Designing a nanobody against molybdenum cofactor guanylyltransferase

The target is molybdenum cofactor guanylyltransferase from Paraliobacillus, possibly a single domain of it.

Target sequence: MDEKIMGVLLAGGQSKRFGSPKMFAERNGIAFFKHSLQALAPFVSKTCIVTLSSECKAFLHLDQNVKIITDLEAFQSQGPLAGILSGMVSEPADWYLVVPTDTPFIEKSIIKQLLDKRENDKQAIIPNVNGHLQPLIGLYHHSTQKVILHLLENDQRSVFNLLNQIIVKECKFDDDRPFLNINHRSDYHNYIKNEENT

Starting nanobody, numbered sequentially along the chain: QVQLVESGGGSVQAGGSLRLSCAASGYVDLIDAMAWFRQAPGKGDERVAVIIKSLDHGNYADSVKGRFTISQDNAKNTVYLQMNSLKPEDTALYYCASAALDVSIENFRNWGQGTQVTVSS

All structures and outcomes here are computed predictions, untested by experiment.

Round 1. In the binder's CDR3, Ala99 grazes target Glu73, while Leu101 packs against target Ile69, Leu72, Val89 and Ser90 and makes a backbone-to-backbone hydrogen bond with Thr70. What does enlarging both with A99V/L101Y do? Result: The pair is expected to hurt, and the model finds no dependable binding pose. Tyrosine may be too bulky for this largely hydrophobic patch, though the valine could also contribute.

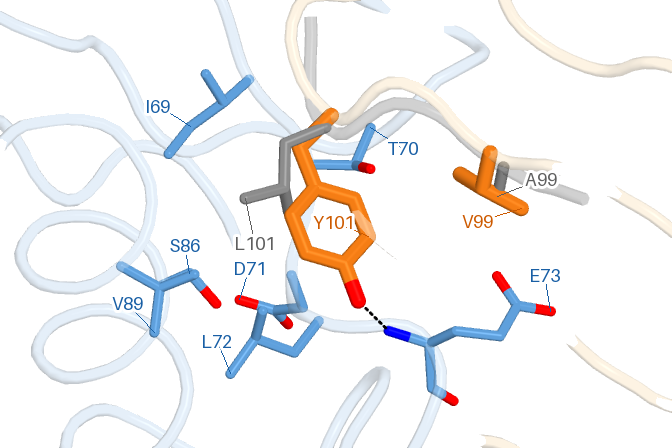
A99V/L101Y near target Ile69, Leu72, Glu73 and Val89, with old side chains gray, new ones orange and target residues blue. These views use one predicted model apiece and draw its polar contacts as dashes; a bond that most other predictions lack is treated as absent in the text.

Round 2. L101V keeps binder position 101 aliphatic but takes a carbon from the side chain lying against target Ile69, Leu72, Val89 and Ser90. How does the smaller residue fare? Result: It underperforms in silico, with no reliable placement on the target. Valine is probably too short to fill the space between these residues.

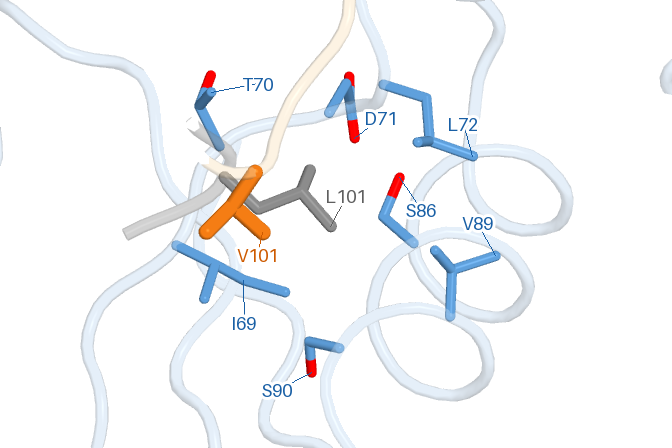
L101V among target Ile69, Leu72, Val89 and Ser90.

Round 3. Binder Ser54 in CDR2 brushes target Val89, and Ser104 in CDR3 brushes target Ile68. What follows when S54G/S104W removes one side chain and greatly enlarges the other? Result: The modelled interface deteriorates and the pose becomes uncertain. Such faint contacts explain little, although glycine could loosen CDR2 or tryptophan could crowd the target's strand.

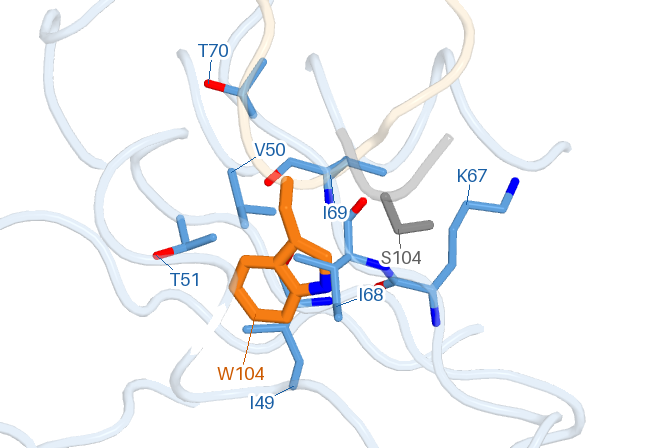
S104W near target Lys67, Ile68 and Ile69.

Round 4. Arg109 in the binder's CDR3 forms a salt bridge with target Glu73. How does histidine compare there, in R109H? Result: The change is predicted to be damaging, leaving no trustworthy pose. Histidine is shorter and mostly uncharged at neutral pH, so it probably cannot sustain the bridge.

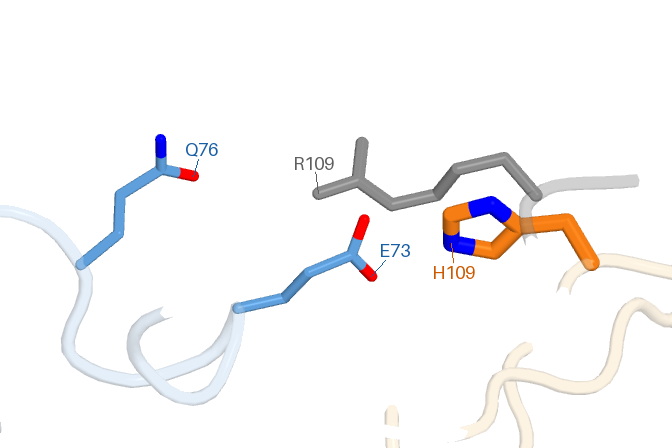
R109H with target Glu73 and Gln76.

Round 5. Binder Ile52 in CDR2 rests on target Leu72, Ala74 and Phe75, and Leu101 meets Leu72 along with Ile69, Val89 and Ser90. What is the effect of I52D/L101I, which introduces an acid and swaps leucine for its isomer? Result: The combination is expected to hurt, and no clear docking emerges. Burying a charge against a nonpolar loop is the likelier cost, but the changes are not tested separately.

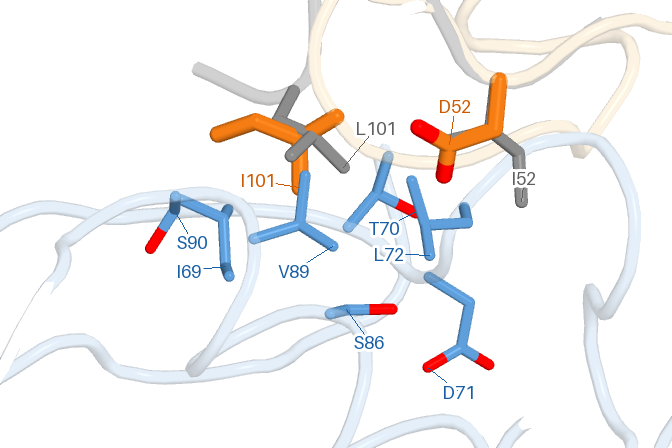
I52D/L101I near target Ile69, Leu72 and Val89.

Round 6. L101N/F108Y puts an amide where the binder's leucine touches target Ile69, Leu72, Val89 and Ser90. It also adds a hydroxyl to Phe108, a CDR3 residue with no lasting target contact. How does the added polarity play out? Result: The variant underperforms in silico and lacks a convincing pose. Asparagine would give up water for mostly greasy neighbours, a plausible penalty, while the tyrosine's share is unknown.

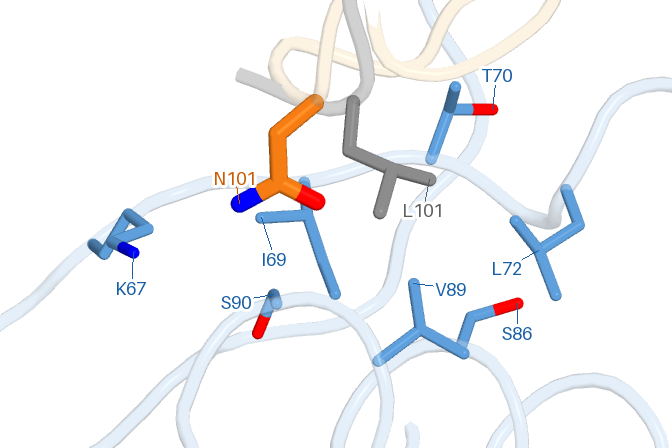
L101N with target Ile69, Thr70, Leu72 and Val89.

Round 7. Binder Leu101 sits against the patch around target Leu72 and Val89, whereas Ser104 only skims target Ile68. What happens when L101A/S104Y shifts bulk from the first position to the second? Result: The modelled interface deteriorates, and the binder has no settled position. Alanine likely leaves the patch underfilled, though tyrosine may cause trouble of its own.

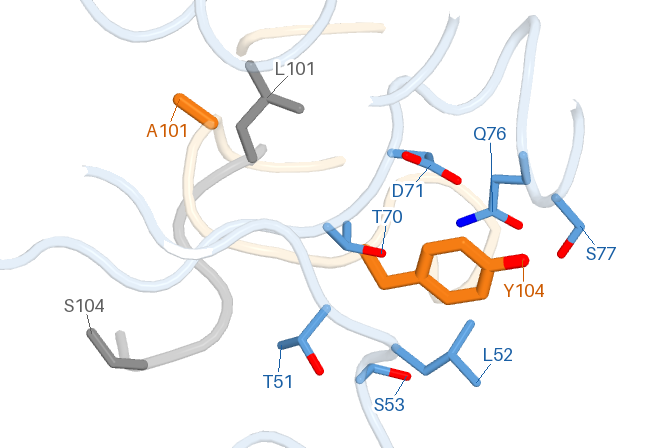
L101A/S104Y near target Thr70, Asp71 and Gln76.

Round 8. Ala33 in the binder's CDR1 makes only glancing contact with target Glu73. What does a longer hydrophobic side chain bring, in A33L? Result: Leucine is predicted to be damaging, and the complex cannot be modelled with confidence. It may press against polar groups in the target's loop without offering them hydrogen bonds.

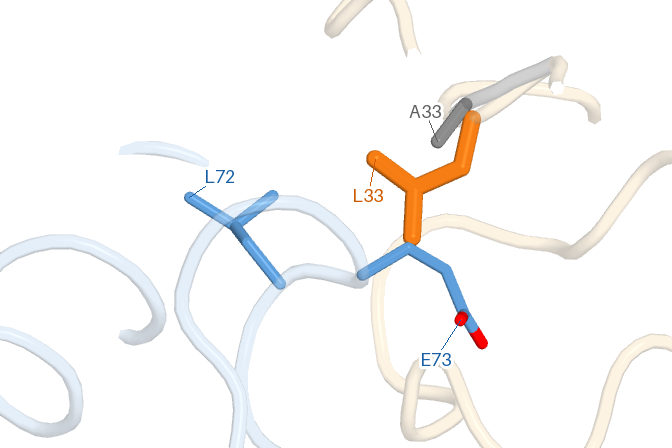
A33L beside target Leu72 and Glu73.

Round 9. Binder Leu55 in CDR2 leans on target Val89 and Leu149, both in helices. L55I keeps its size but moves the branch closer to the backbone. What comes of that? Result: The change is expected to hurt, with no dependable pose. Shape seems to matter as well as hydrophobicity, perhaps because leucine's forked tip fits these helices better.

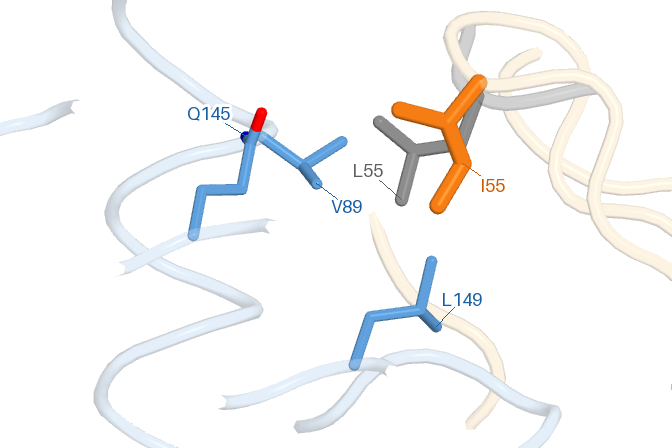
L55I facing target Val89, Gln145 and Leu149.

Round 10. In the binder's CDR3, Asp102 lightly touches target Lys67, Ile68 and Ile69, and Arg109 pairs with target Glu73. How does D102I/R109K, which drops an acid and exchanges one base for another, perform? Result: It underperforms in silico and docks unreliably, so the starting design is still the parent sequence. Isoleucine may forfeit an attraction to target Lys67, or lysine may hold Glu73 less well than arginine does.

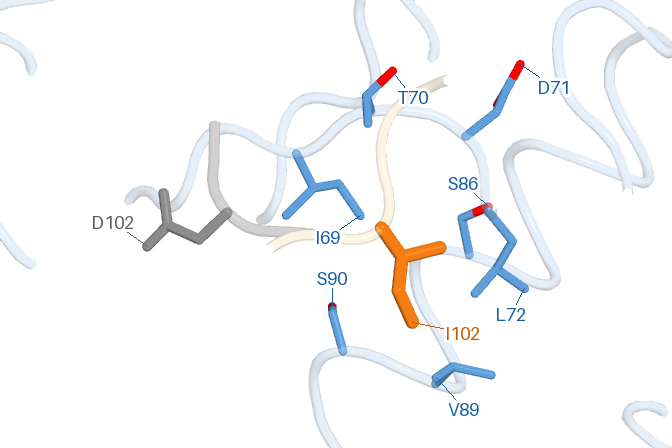
D102I, shown with target Ile69, Thr70 and Leu72.

Round 11. L101I/F108L reshapes the binder side chain touching target Ile69, Leu72, Val89 and Ser90, and shrinks Phe108, which has no steady target partner. Where does this leave the design? Result: The modelled interface improves, and this becomes the parent sequence. Ile101 keeps the backbone bond to target Thr70 and its packing, except with Val89. Binder Val103 trades target Thr70 for Ile69, and binder Asn59 leaves target Ala74. These contacts do not explain the gain. Leu108 stays off the target but might help position CDR3. Isoleucine is evidently workable at 101 in this setting, which adds to the suspicion on Asp52 in round 5.

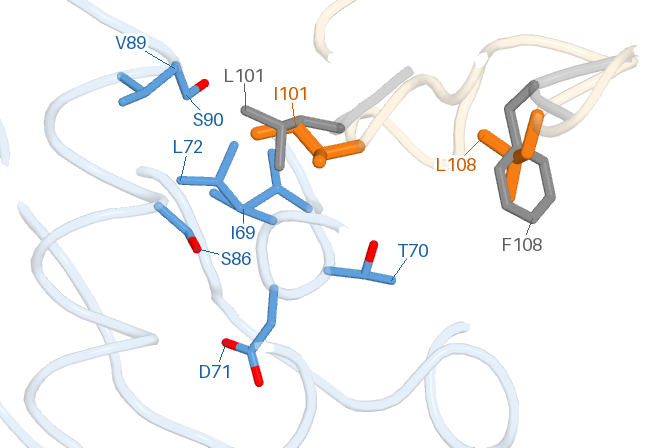
L101I/F108L near target Ile69, Leu72, Val89 and Ser90.

Round 12. Binder Ile52 covers target Leu72, Ala74 and Phe75, while His57, also in CDR2, packs on target Leu149 and Glu153 and hydrogen-bonds to the latter. What does I52E/H57V do? Result: The pair is predicted to be severely damaging, and no credible pose remains. An acid again faces the nonpolar loop, and valine cannot hydrogen-bond through its side chain, so either could be responsible.

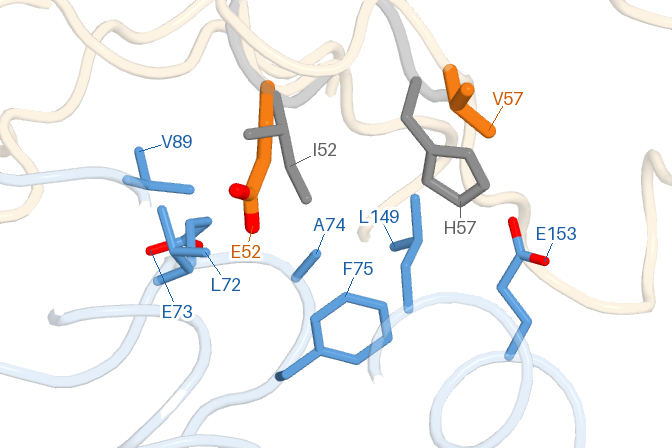
I52E/H57V with target Leu72, Ala74, Phe75, Leu149 and Glu153.

Round 13. In the parent sequence, Asp102 packs against target Lys67, and Ser54 just reaches target Val89. How does the binder respond to the small substitutions S54A/D102S? Result: The modelled interface deteriorates sharply, and the binding mode becomes unclear. Losing the negative charge near target Lys67 would fit round 10 too, but losing the hydroxyl at 54 would equally fit round 3.

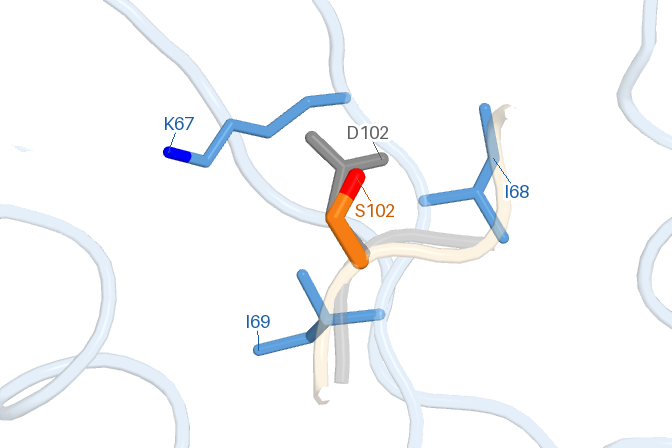
D102S next to target Lys67, Ile68 and Ile69.

Round 14. Binder Ile101 contacts target Ile69, Leu72 and Ser90, and its backbone bonds to Thr70. What does I101Y do on its own? Result: It underperforms badly in silico, with no reliable pose. This isolates the tyrosine introduced in round 1 and suggests that its long, rigid, hydroxyl-tipped side chain does not fit here.

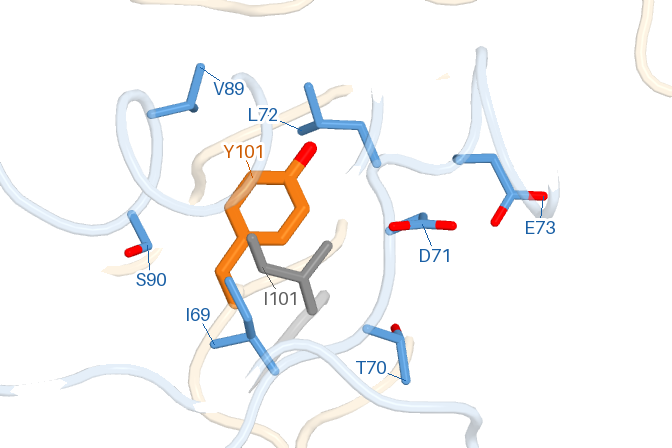
I101Y among target Ile69, Leu72, Val89 and Ser90.

Round 15. Binder Ala33 lies just within reach of target Glu73. What happens when A33E sets another glutamate beside it? Result: The change is predicted to be advantageous and joins the parent sequence. Glu33 packs on target Leu72 and Glu73 and hydrogen-bonds to the backbone of Glu73 and Ala74, while binder Val50 loses contact with Glu73. The carboxylate probably accepts bonds from the loop's backbone NH groups, which leucine could not do. That appears to outweigh any repulsion between the acids.

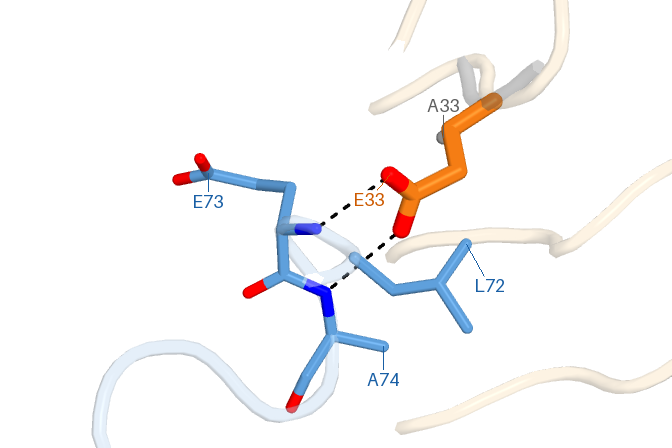
A33E with target Leu72, Glu73 and Ala74.

Round 16. Binder Glu33 now bonds to the backbone of target Glu73 and Ala74, and Leu55 rests on target Val89 and Leu149. How does E33A/L55W, restoring the alanine and adding a large ring, compare? Result: It is expected to hurt greatly, and the model cannot place the binder securely. The reversion gives up the previous gain. The round 11 design docks with Ala33 and differs only at position 55, however, so tryptophan probably fits poorly against the helices.

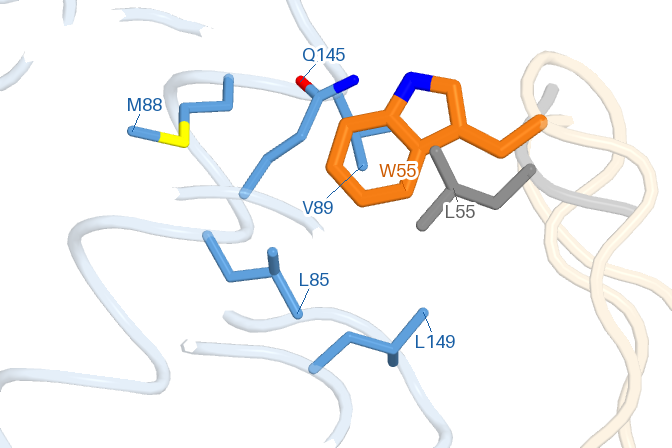
L55W facing target Leu85, Val89, Gln145 and Leu149.

Round 17. Asp32 in the binder's CDR1 grazes target Val89, and Ile101 packs on target Ile69, Leu72 and Ser90. What follows from D32N/I101L, which neutralizes the acid and returns to leucine? Result: The pair outperforms the parent sequence in silico and is kept. Leu101 regains target Val89, adds Ser86 and retains the backbone bond to Thr70. Asn32 still only grazes Val89, and binder Asn59 gains a hydrogen bond to target Glu153. Fuller packing by leucine is a plausible reason, though the lost charge may also help.

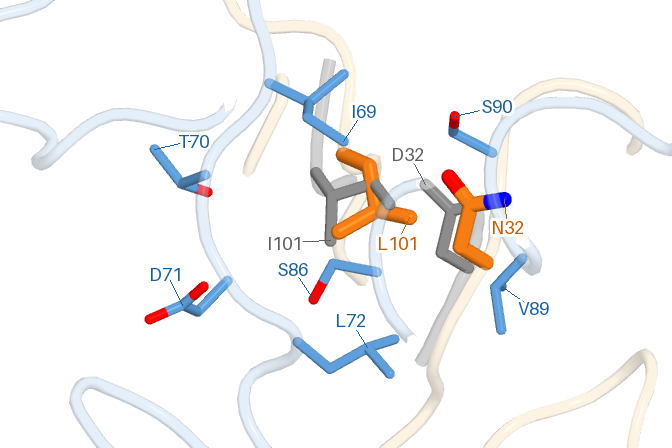
D32N/I101L near target Ile69, Leu72, Ser86, Val89 and Ser90.

The best design overall comes from round 17 and carries D32N/A33E/F108L relative to the start. It is predicted to be far better than the starting nanobody, although confidence in its interface is only moderate.

Final sequence: QVQLVESGGGSVQAGGSLRLSCAASGYVDLINEMAWFRQAPGKGDERVAVIIKSLDHGNYADSVKGRFTISQDNAKNTVYLQMNSLKPEDTALYYCASAALDVSIENLRNWGQGTQVTVSS

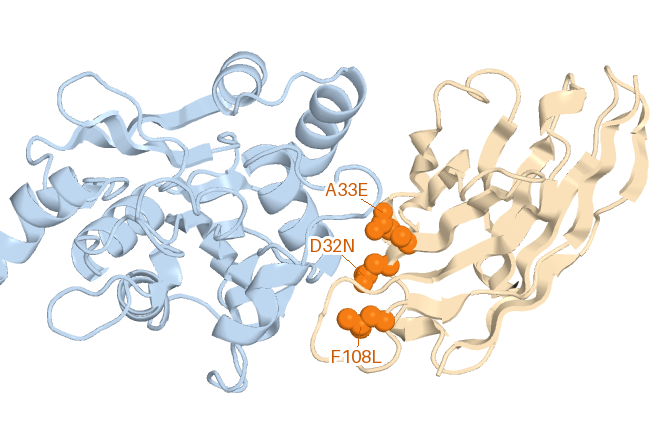
The final complex, with the target pale blue, the binder pale orange and side chains that differ from the start as orange spheres.

The predictions favor a binder with well-fitted aliphatic side chains on this target's hydrophobic surfaces. Leu101 fills the patch around target Ile69, Leu72 and Val89, where isoleucine is also workable. Ile52 covers target Leu72, Ala74, Phe75 and Val89, and Leu55 meets target Val89, Gln145 and Leu149. Val103 packs on target Cys56, Ile68 and Ile69, and the CDR3 backbone at 101 and 103 hydrogen-bonds to target Thr70 and Ile68.

The favored polar contacts centre on target Glu73. Binder Glu33 and framework Arg47 bond to its backbone, and Arg109 pairs with its charge. Binder His57 and Asn59 hydrogen-bond to target Glu153. Asn32 and Leu108 belong to the favored design, though neither is tested alone.

On the binder, the predictions argue most directly against valine or tyrosine at 101, isoleucine or tryptophan at 55, leucine at 33 and histidine at 109. Less certainly, because the evidence comes from paired changes, they disfavor acids at 52, alanine or asparagine at 101, large aromatics at 104, and replacing Ser54, His57 or Asp102.